The target is the UPF0340 protein USA300HOU_2104 from Staphylococcus aureus.

Target sequence: MKDLTMLLDELKDMSFFNKGDICLIGCSTSEVIGEKIGTVGSMEVAETIFNALDVVSKETGVTFAFQGCEHINRAITIEKSQYNPLTMEEVSVVPDVHAGGSLATYAFQHMKDPIVVEHITVPCGIDIGQTLIGMHIKHVCVPVRTSVKQVGQAIVTIATSRPKKIGGERAKYQ

Starting minibinder sequence: DRLLRRLQDALDYLERMANKASGLISAQYEGQIVLVKNIRRHYEEGEITEAEGARELRAVARPVAEIDADYAASQ

Predicted starting complex, target first:
Amino acid sequence: MKDLTMLLDELKDMSFFNKGDICLIGCSTSEVIGEKIGTVGSMEVAETIFNALDVVSKETGVTFAFQGCEHINRAITIEKSQYNPLTMEEVSVVPDVHAGGSLATYAFQHMKDPIVVEHITVPCGIDIGQTLIGMHIKHVCVPVRTSVKQVGQAIVTIATSRPKKIGGERAKYQ
Amino acid sequence: DRLLRRLQDALDYLERMANKASGLISAQYEGQIVLVKNIRRHYEEGEITEAEGARELRAVARPVAEIDADYAASQ
């Protein structure tokens, strides 16, 4: 998928990915395809996206977390190596293709040791199809402007995080 | 160091524009600020070369031109 490759290359070229960070992915494969929510071709798209992200992870040292659909309260699929029991609560739900969570489902099926957590707080994310990833981005969530605007027919929004500014105009910030 | 000066100049500009703008436009400038700070950190920590940092700074500047146009249209 050429537009996905161009987006990921643009983000790499702008130092969007930071070694050791977790980057959240929200994805509606039906938006990518341009069809109503369903499973038509969704797993092939999910596989393509997952494999492209795996290449980025190997090149940059970033790792990815996968947001499920609203039917599972947007619970997050991660590798156990990403799990921090001090800040994350594991839940028993399993992503399912019938809920429109094809990428999260594919990730769950293809990770080495997957778990699902209720919520995460991460410094950055890529939203493919307006899946509302902001609830999981570390405050203060800000957009990143990119030249690539879509993956397939899905609108892309890119998020990062800046430090909070507690104080006034005269306060000094780092 | 020439790259560090260019990075600081870019940060000074972007911070000034983020303060002048409001709403989504201001937030978009702030997103680019985060990226420039990432470039600086990666360079200072030896993760990228001076040439790589210069290339990445040019990549950040391209979207800034779009944000600048949006700001100008909003005035």

Every structure and every effect on binding described here was computed, not measured.

There was reason to expect that the binder edits Q28E and E56Q made binding much stronger. Glu28 replaced a hydrogen bond to the target's Arg145 with a salt bridge, while Gln56 kept a hydrogen bond to target Ser15 and removed a negative charge beside target Asp13. Better charge matching at either site could explain the gain. This design became the template, the base for further edits.

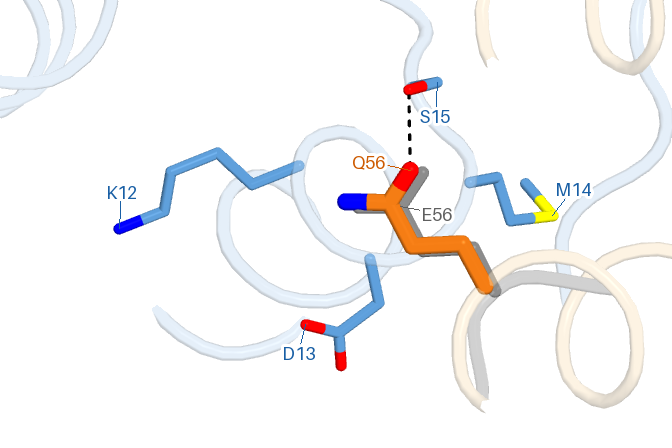
E56Q near target Asp13 and Ser15, with the old side chain gray, the new one orange and target residues blue. Here and below, any dashes link polar atoms that lie close in one sampled model; the text follows the consensus of the predictions, so the two can differ.

Under Q32L and I67V, predicted binding was about the same. The binder's Gln32 had only grazed the target, and leucine found no lasting contact, while the smaller Val67 still rested against target Arg145. The template stayed as it was.

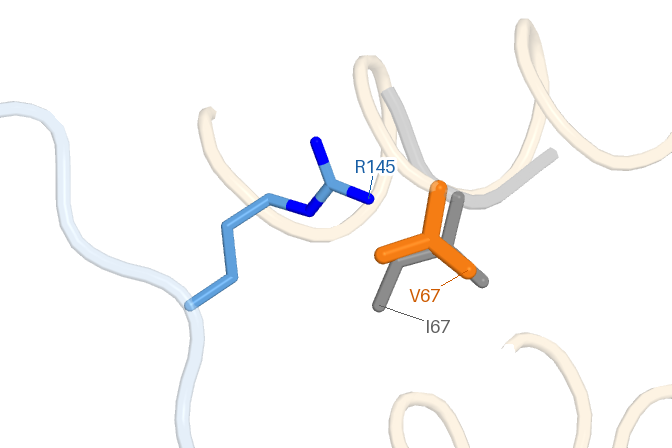
I67V beside target Arg145.

The P63F and E66L variant's engagement with the target likely remained steady. Proline had touched only the target's Met14, whereas the phenylalanine ring also reached Glu10, Arg145, Thr146 and Ser147. Leu66, however, gave up a salt bridge to Arg145, so a gain and a loss may have cancelled. The pair was set aside.

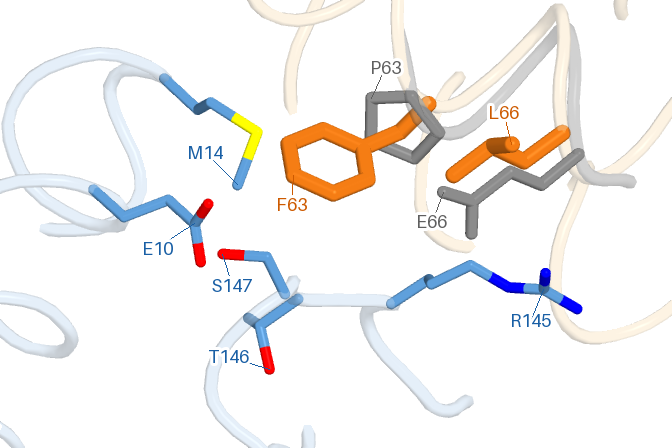
P63F and E66L with target Glu10, Met14 and Arg145.

Next came V34Y and N38T, and the prediction was sharply reduced binding. Val34 had sat against the target's Thr160 and Arg162, and Asn38 had hydrogen-bonded to its Ser15 backbone. The edited binder could not be placed reliably, so there were no new contacts to explain the drop. Neither edit was kept.

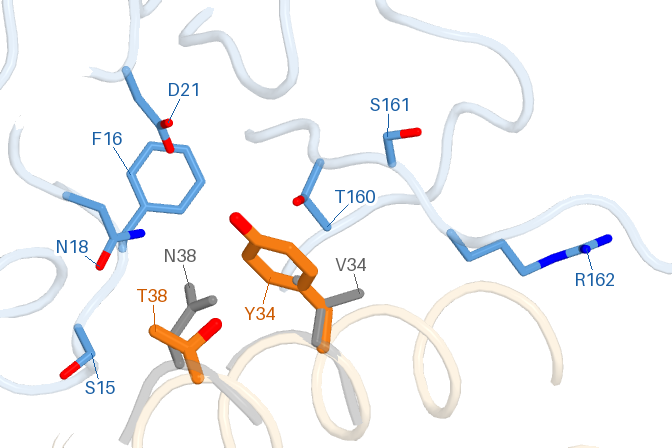
V34Y and N38T with target Ser15, Thr160 and Arg162.

H42K and P63F were expected to make binding stronger. Lys42 retained histidine's hydrogen bonds to the target's Ser15 and Asn18 and added one to its Phe17 backbone. Phe63 again spread from target Met14 across the neighbouring residues, this time with the binder's Glu66 salt bridge intact. Either edit may have helped, and both entered the template.

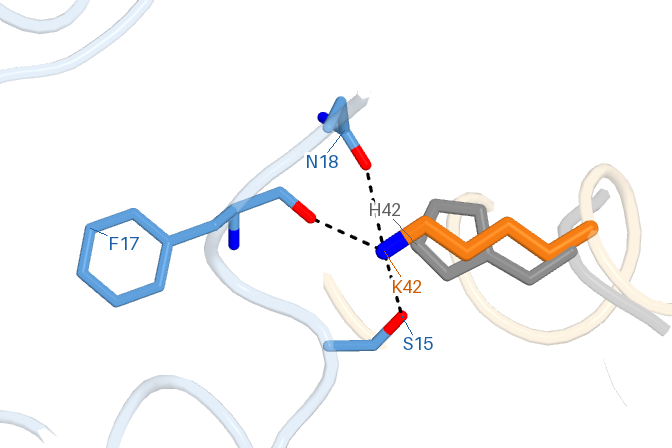
H42K with target Ser15, Phe17 and Asn18.

With N19Y, A27S and D70Q, modelled binding was slightly impaired. Position 19 lost a backbone hydrogen bond to target Arg170, while Ser27 lay against target Pro143 as alanine had. Gln70 reduced a salt bridge with target Arg145 to a neutral hydrogen bond, plausibly part of the cost. The template was unchanged.

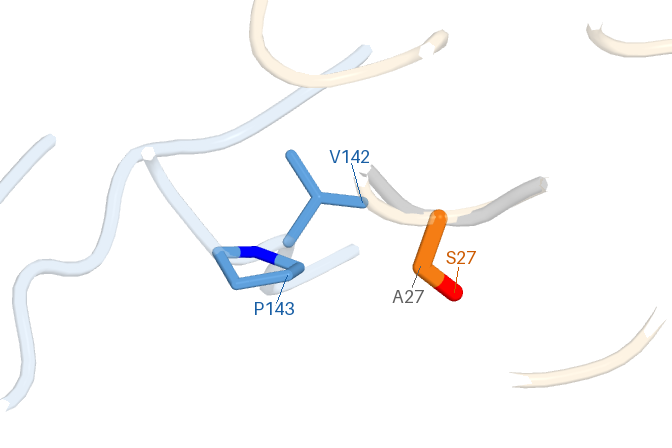
A27S beside target Val142 and Pro143.

The Q56H and I67V variant's predicted engagement faded slightly. Histidine preserved the hydrogen bond to target Ser15 but lost glutamine's packing against it, and Val67 still met target Arg145. These small differences offered no clear cause, and both edits were dropped.

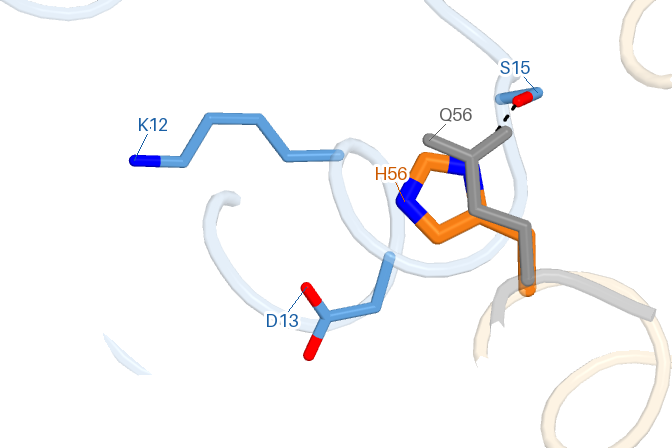
Q56H with target Asp13 and Ser15.

For V34E and Q56L, the computed call was greatly reduced binding. Glu34 still touched the target's Thr160 and Arg162, but placed a charge where a hydrophobic valine had been, without forming a salt bridge. Leucine's side chain could not replace the hydrogen bond from Gln56 to target Ser15. Either mismatch may have been costly, and the template stood.

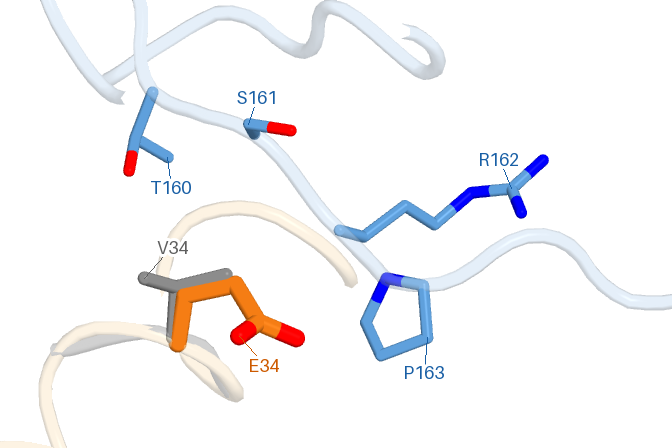
V34E against target Thr160 and Arg162.

There was reason to expect that N38Q and I39L made binding weaker. Glutamine, one carbon longer than asparagine, lost the hydrogen bond to the target's Ser15 backbone and leaned on its Asn18 instead. Leu39 also made less contact with Ser15 than isoleucine had. The fit to this loop seemed sensitive to side-chain length and shape, and neither edit was retained.

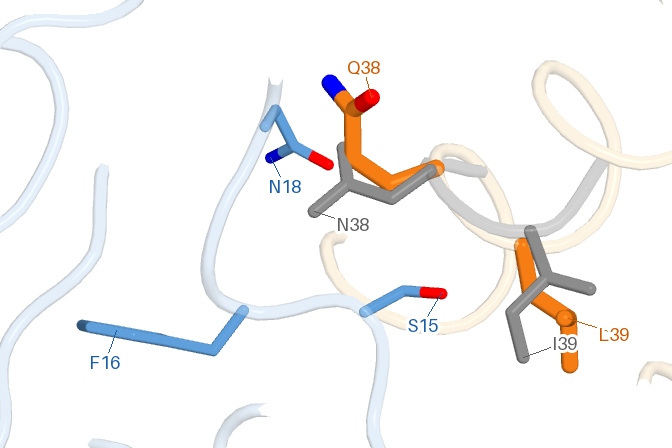
N38Q and I39L near target Ser15 and Asn18.

Under R6E, A59V and I67T, predicted binding improved. Ala59 had touched the target's Asp13, whereas valine met its Met14, a more natural hydrophobic partner. Thr67 turned a packing contact with target Arg145 into a hydrogen bond, and position 6 had no persistent contact before or after. The credit could not be divided, and all three joined the template.

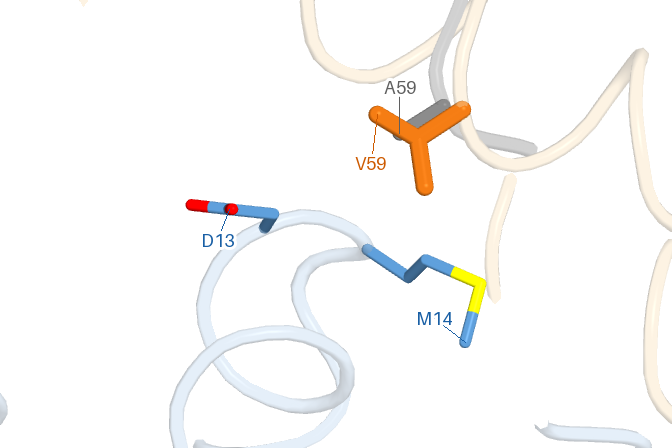
A59V beside target Asp13 and Met14.

The E30Y and K42Y variant's engagement likely faded in the model. Tyr30 exchanged a salt bridge with target Lys165 for packing and a hydrogen bond. Tyr42 reached the target's Lys19 backbone but lost lysine's hydrogen bond to Ser15. The new contacts apparently did not make up for those of the charged side chains, so the template remained.

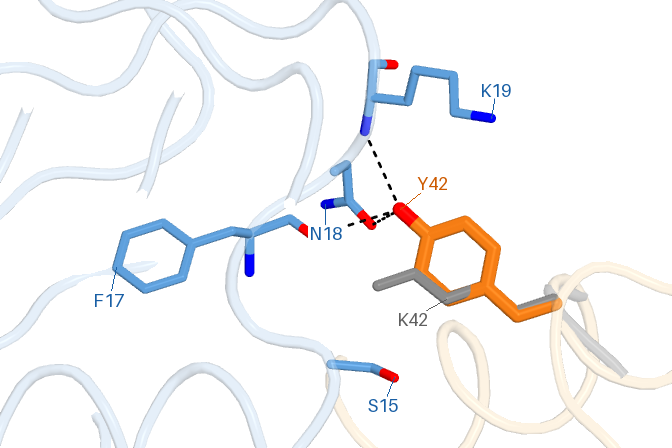
K42Y with target Ser15, Phe17, Asn18 and Lys19.

L35M, I39F and Q56Y came next, with a prediction of much weaker binding. Met35 kept leucine's contacts with the target's Met14 and Phe16 and added Val144, while Phe39 pressed more closely on target Ser15. Tyr56 hydrogen-bonded to the Met14 backbone but surrendered glutamine's bonds to Ser15. The extra bulk may have disturbed this polar network, and the edits were discarded.

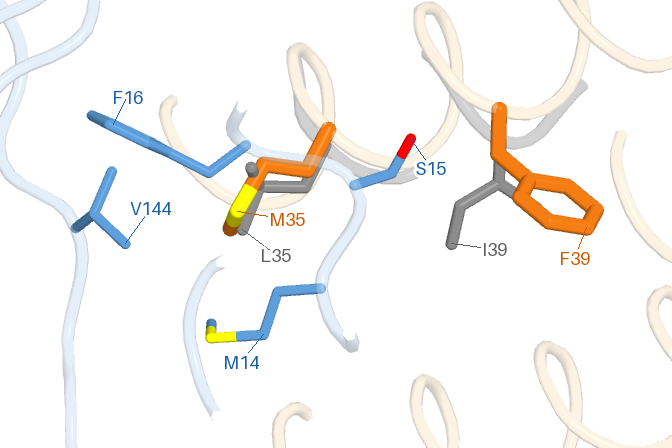
L35M and I39F with target Met14, Ser15, Phe16 and Val144.

N38Y, K42R and E66F were expected to make binding weaker. Tyr38 lost the hydrogen bond to the target's Ser15 backbone, Arg42 held Ser15 but let go of target Phe17 and Asn18, and Phe66 touched target Arg145 without a salt bridge. Each edit removed polar contacts, probably explaining the decline, and none was kept.

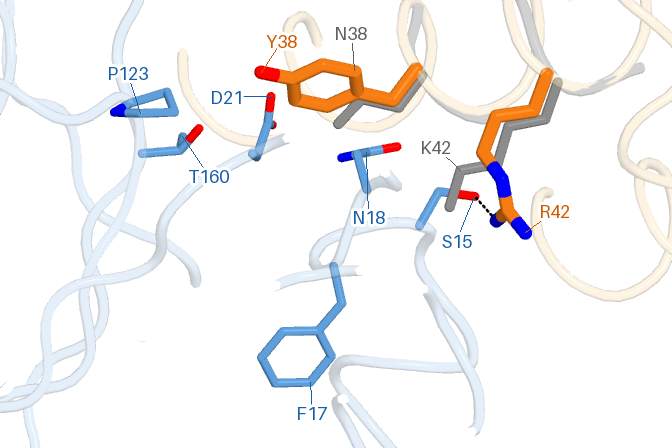
K42R and N38Y near target Ser15, Phe17 and Asn18.

Under E30Q and V59D, computed binding was impaired. Gln30 kept its packing but lost the salt bridge to target Lys165. Asp59 abandoned valine's contact with target Met14 and brought a negative charge close to target Asp13, which also lost its salt bridge to the binder's Arg55. Both edits seemed to worsen the charge match, and the template held.

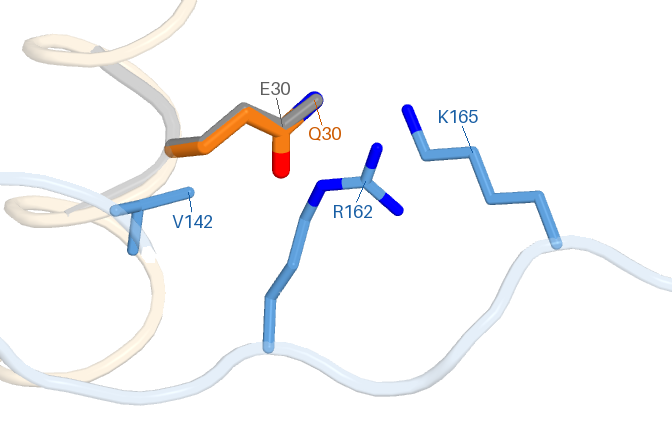
E30Q with target Val142, Arg162 and Lys165.

The G53A and Q56H variant's engagement was predicted to remain steady. Position 53 made no stable target contact as either glycine or alanine. His56 lost glutamine's bond to the target's Ser15 backbone, but kept another hydrogen bond to that residue and still touched target Asp13. Neither edit was adopted.

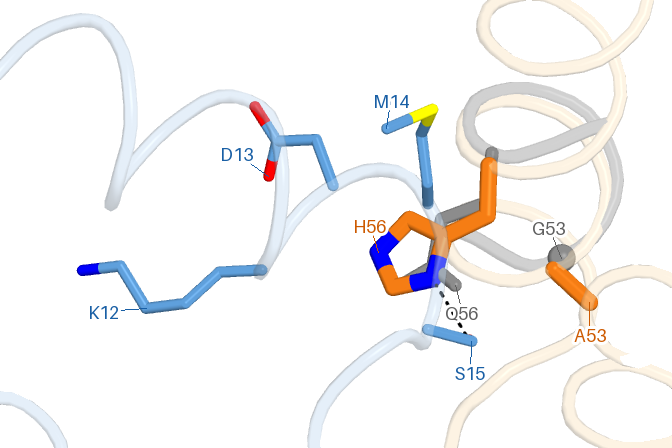
Q56H and G53A with target Asp13 and Ser15.

For N19G and G31A, the predicted call was slightly enhanced binding. Gly31 had only brushed the target, whereas alanine's methyl group settled against the target's Val142 and Val144. Position 19 had no lasting contact either way, so this hydrophobic packing was the likelier cause, though it was not tested alone. Both edits went into the template.

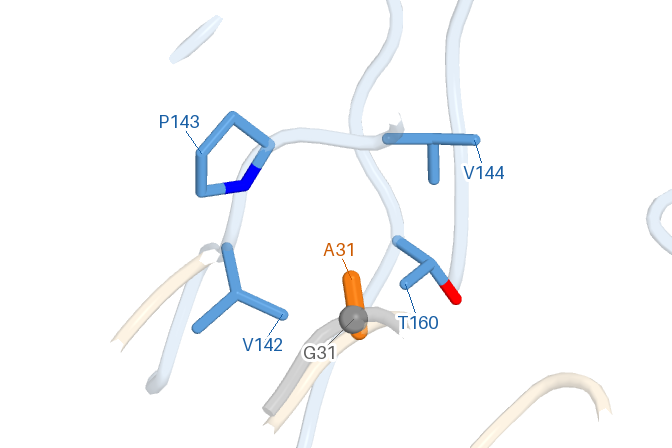
G31A with target Val142 and Val144.

There was reason to expect that E30I and E66S made binding weaker. Ile30 still lay against the target's Arg162 and Ser66 against its Arg145, but the glutamates' salt bridges to target Lys165 and Arg145 were gone. Packing alone appeared a poor substitute for charge, and the edits were left behind.

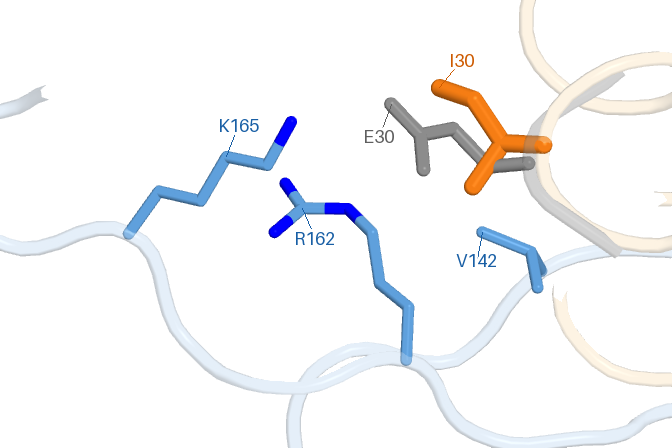
E30I near target Arg162 and Lys165.

With A27D and Q56H, modelled binding was essentially preserved. Asp27 touched the target's Val142 and Pro143 just as alanine had, and His56 again hydrogen-bonded to target Ser15 while missing its backbone. The template was retained.

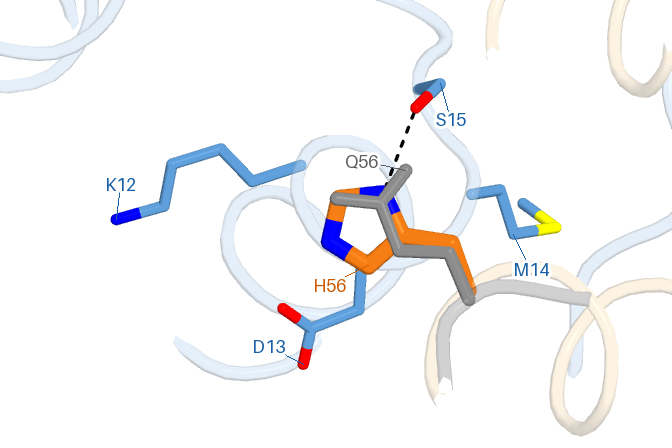
Q56H alongside target Asp13, Met14 and Ser15.

The best design overall carried N19G, R6E, Q28E, G31A, H42K, E56Q, A59V, P63F and I67T. It had a confidently modelled interface and was predicted to bind far better than the starting binder.

Final sequence: DRLLRELQDALDYLERMAGKASGLISAEYEAQIVLVKNIRRKYEEGEITEAEGARQLRVVARFVAETDADYAASQ

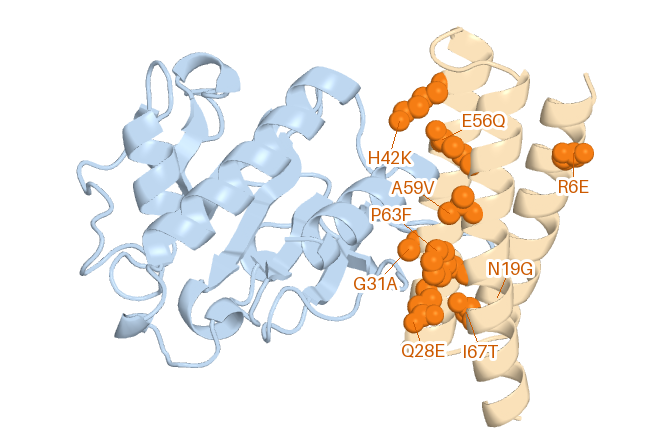
The final complex, with the target pale blue, the binder pale orange and side chains that differ from the start as orange spheres.

The predictions favored a binder whose second and third helices met the target's positive charges with acids: Glu28, Glu66 and Asp70 around target Arg145, supported by a hydrogen bond from Thr67, and Glu30 opposite target Lys165. Along the target's loop from Ser15 to Asn18, they favored hydrogen-bonding side chains of suitable reach, namely the binder's Asn38, Arg41, Lys42 and Gln56, with histidine roughly tolerated at 56. Hydrophobic binder residues supplied the packing: a small Ala31 against target Val142 and Val144, a compact Val34 against target Thr160 and Arg162, and Leu35, Val59, Val60 and an aromatic Phe63 around target Met14.

Because edits came in groups, the lessons for single positions remained inferences. Taken together, the predictions argued against removing the acids at binder positions 30, 66 and 70, placing an acid at 56 or 59 near target Asp13, putting charge or bulk at 34, replacing Asn38, or crowding the target's Ser15 loop with large aromatic side chains.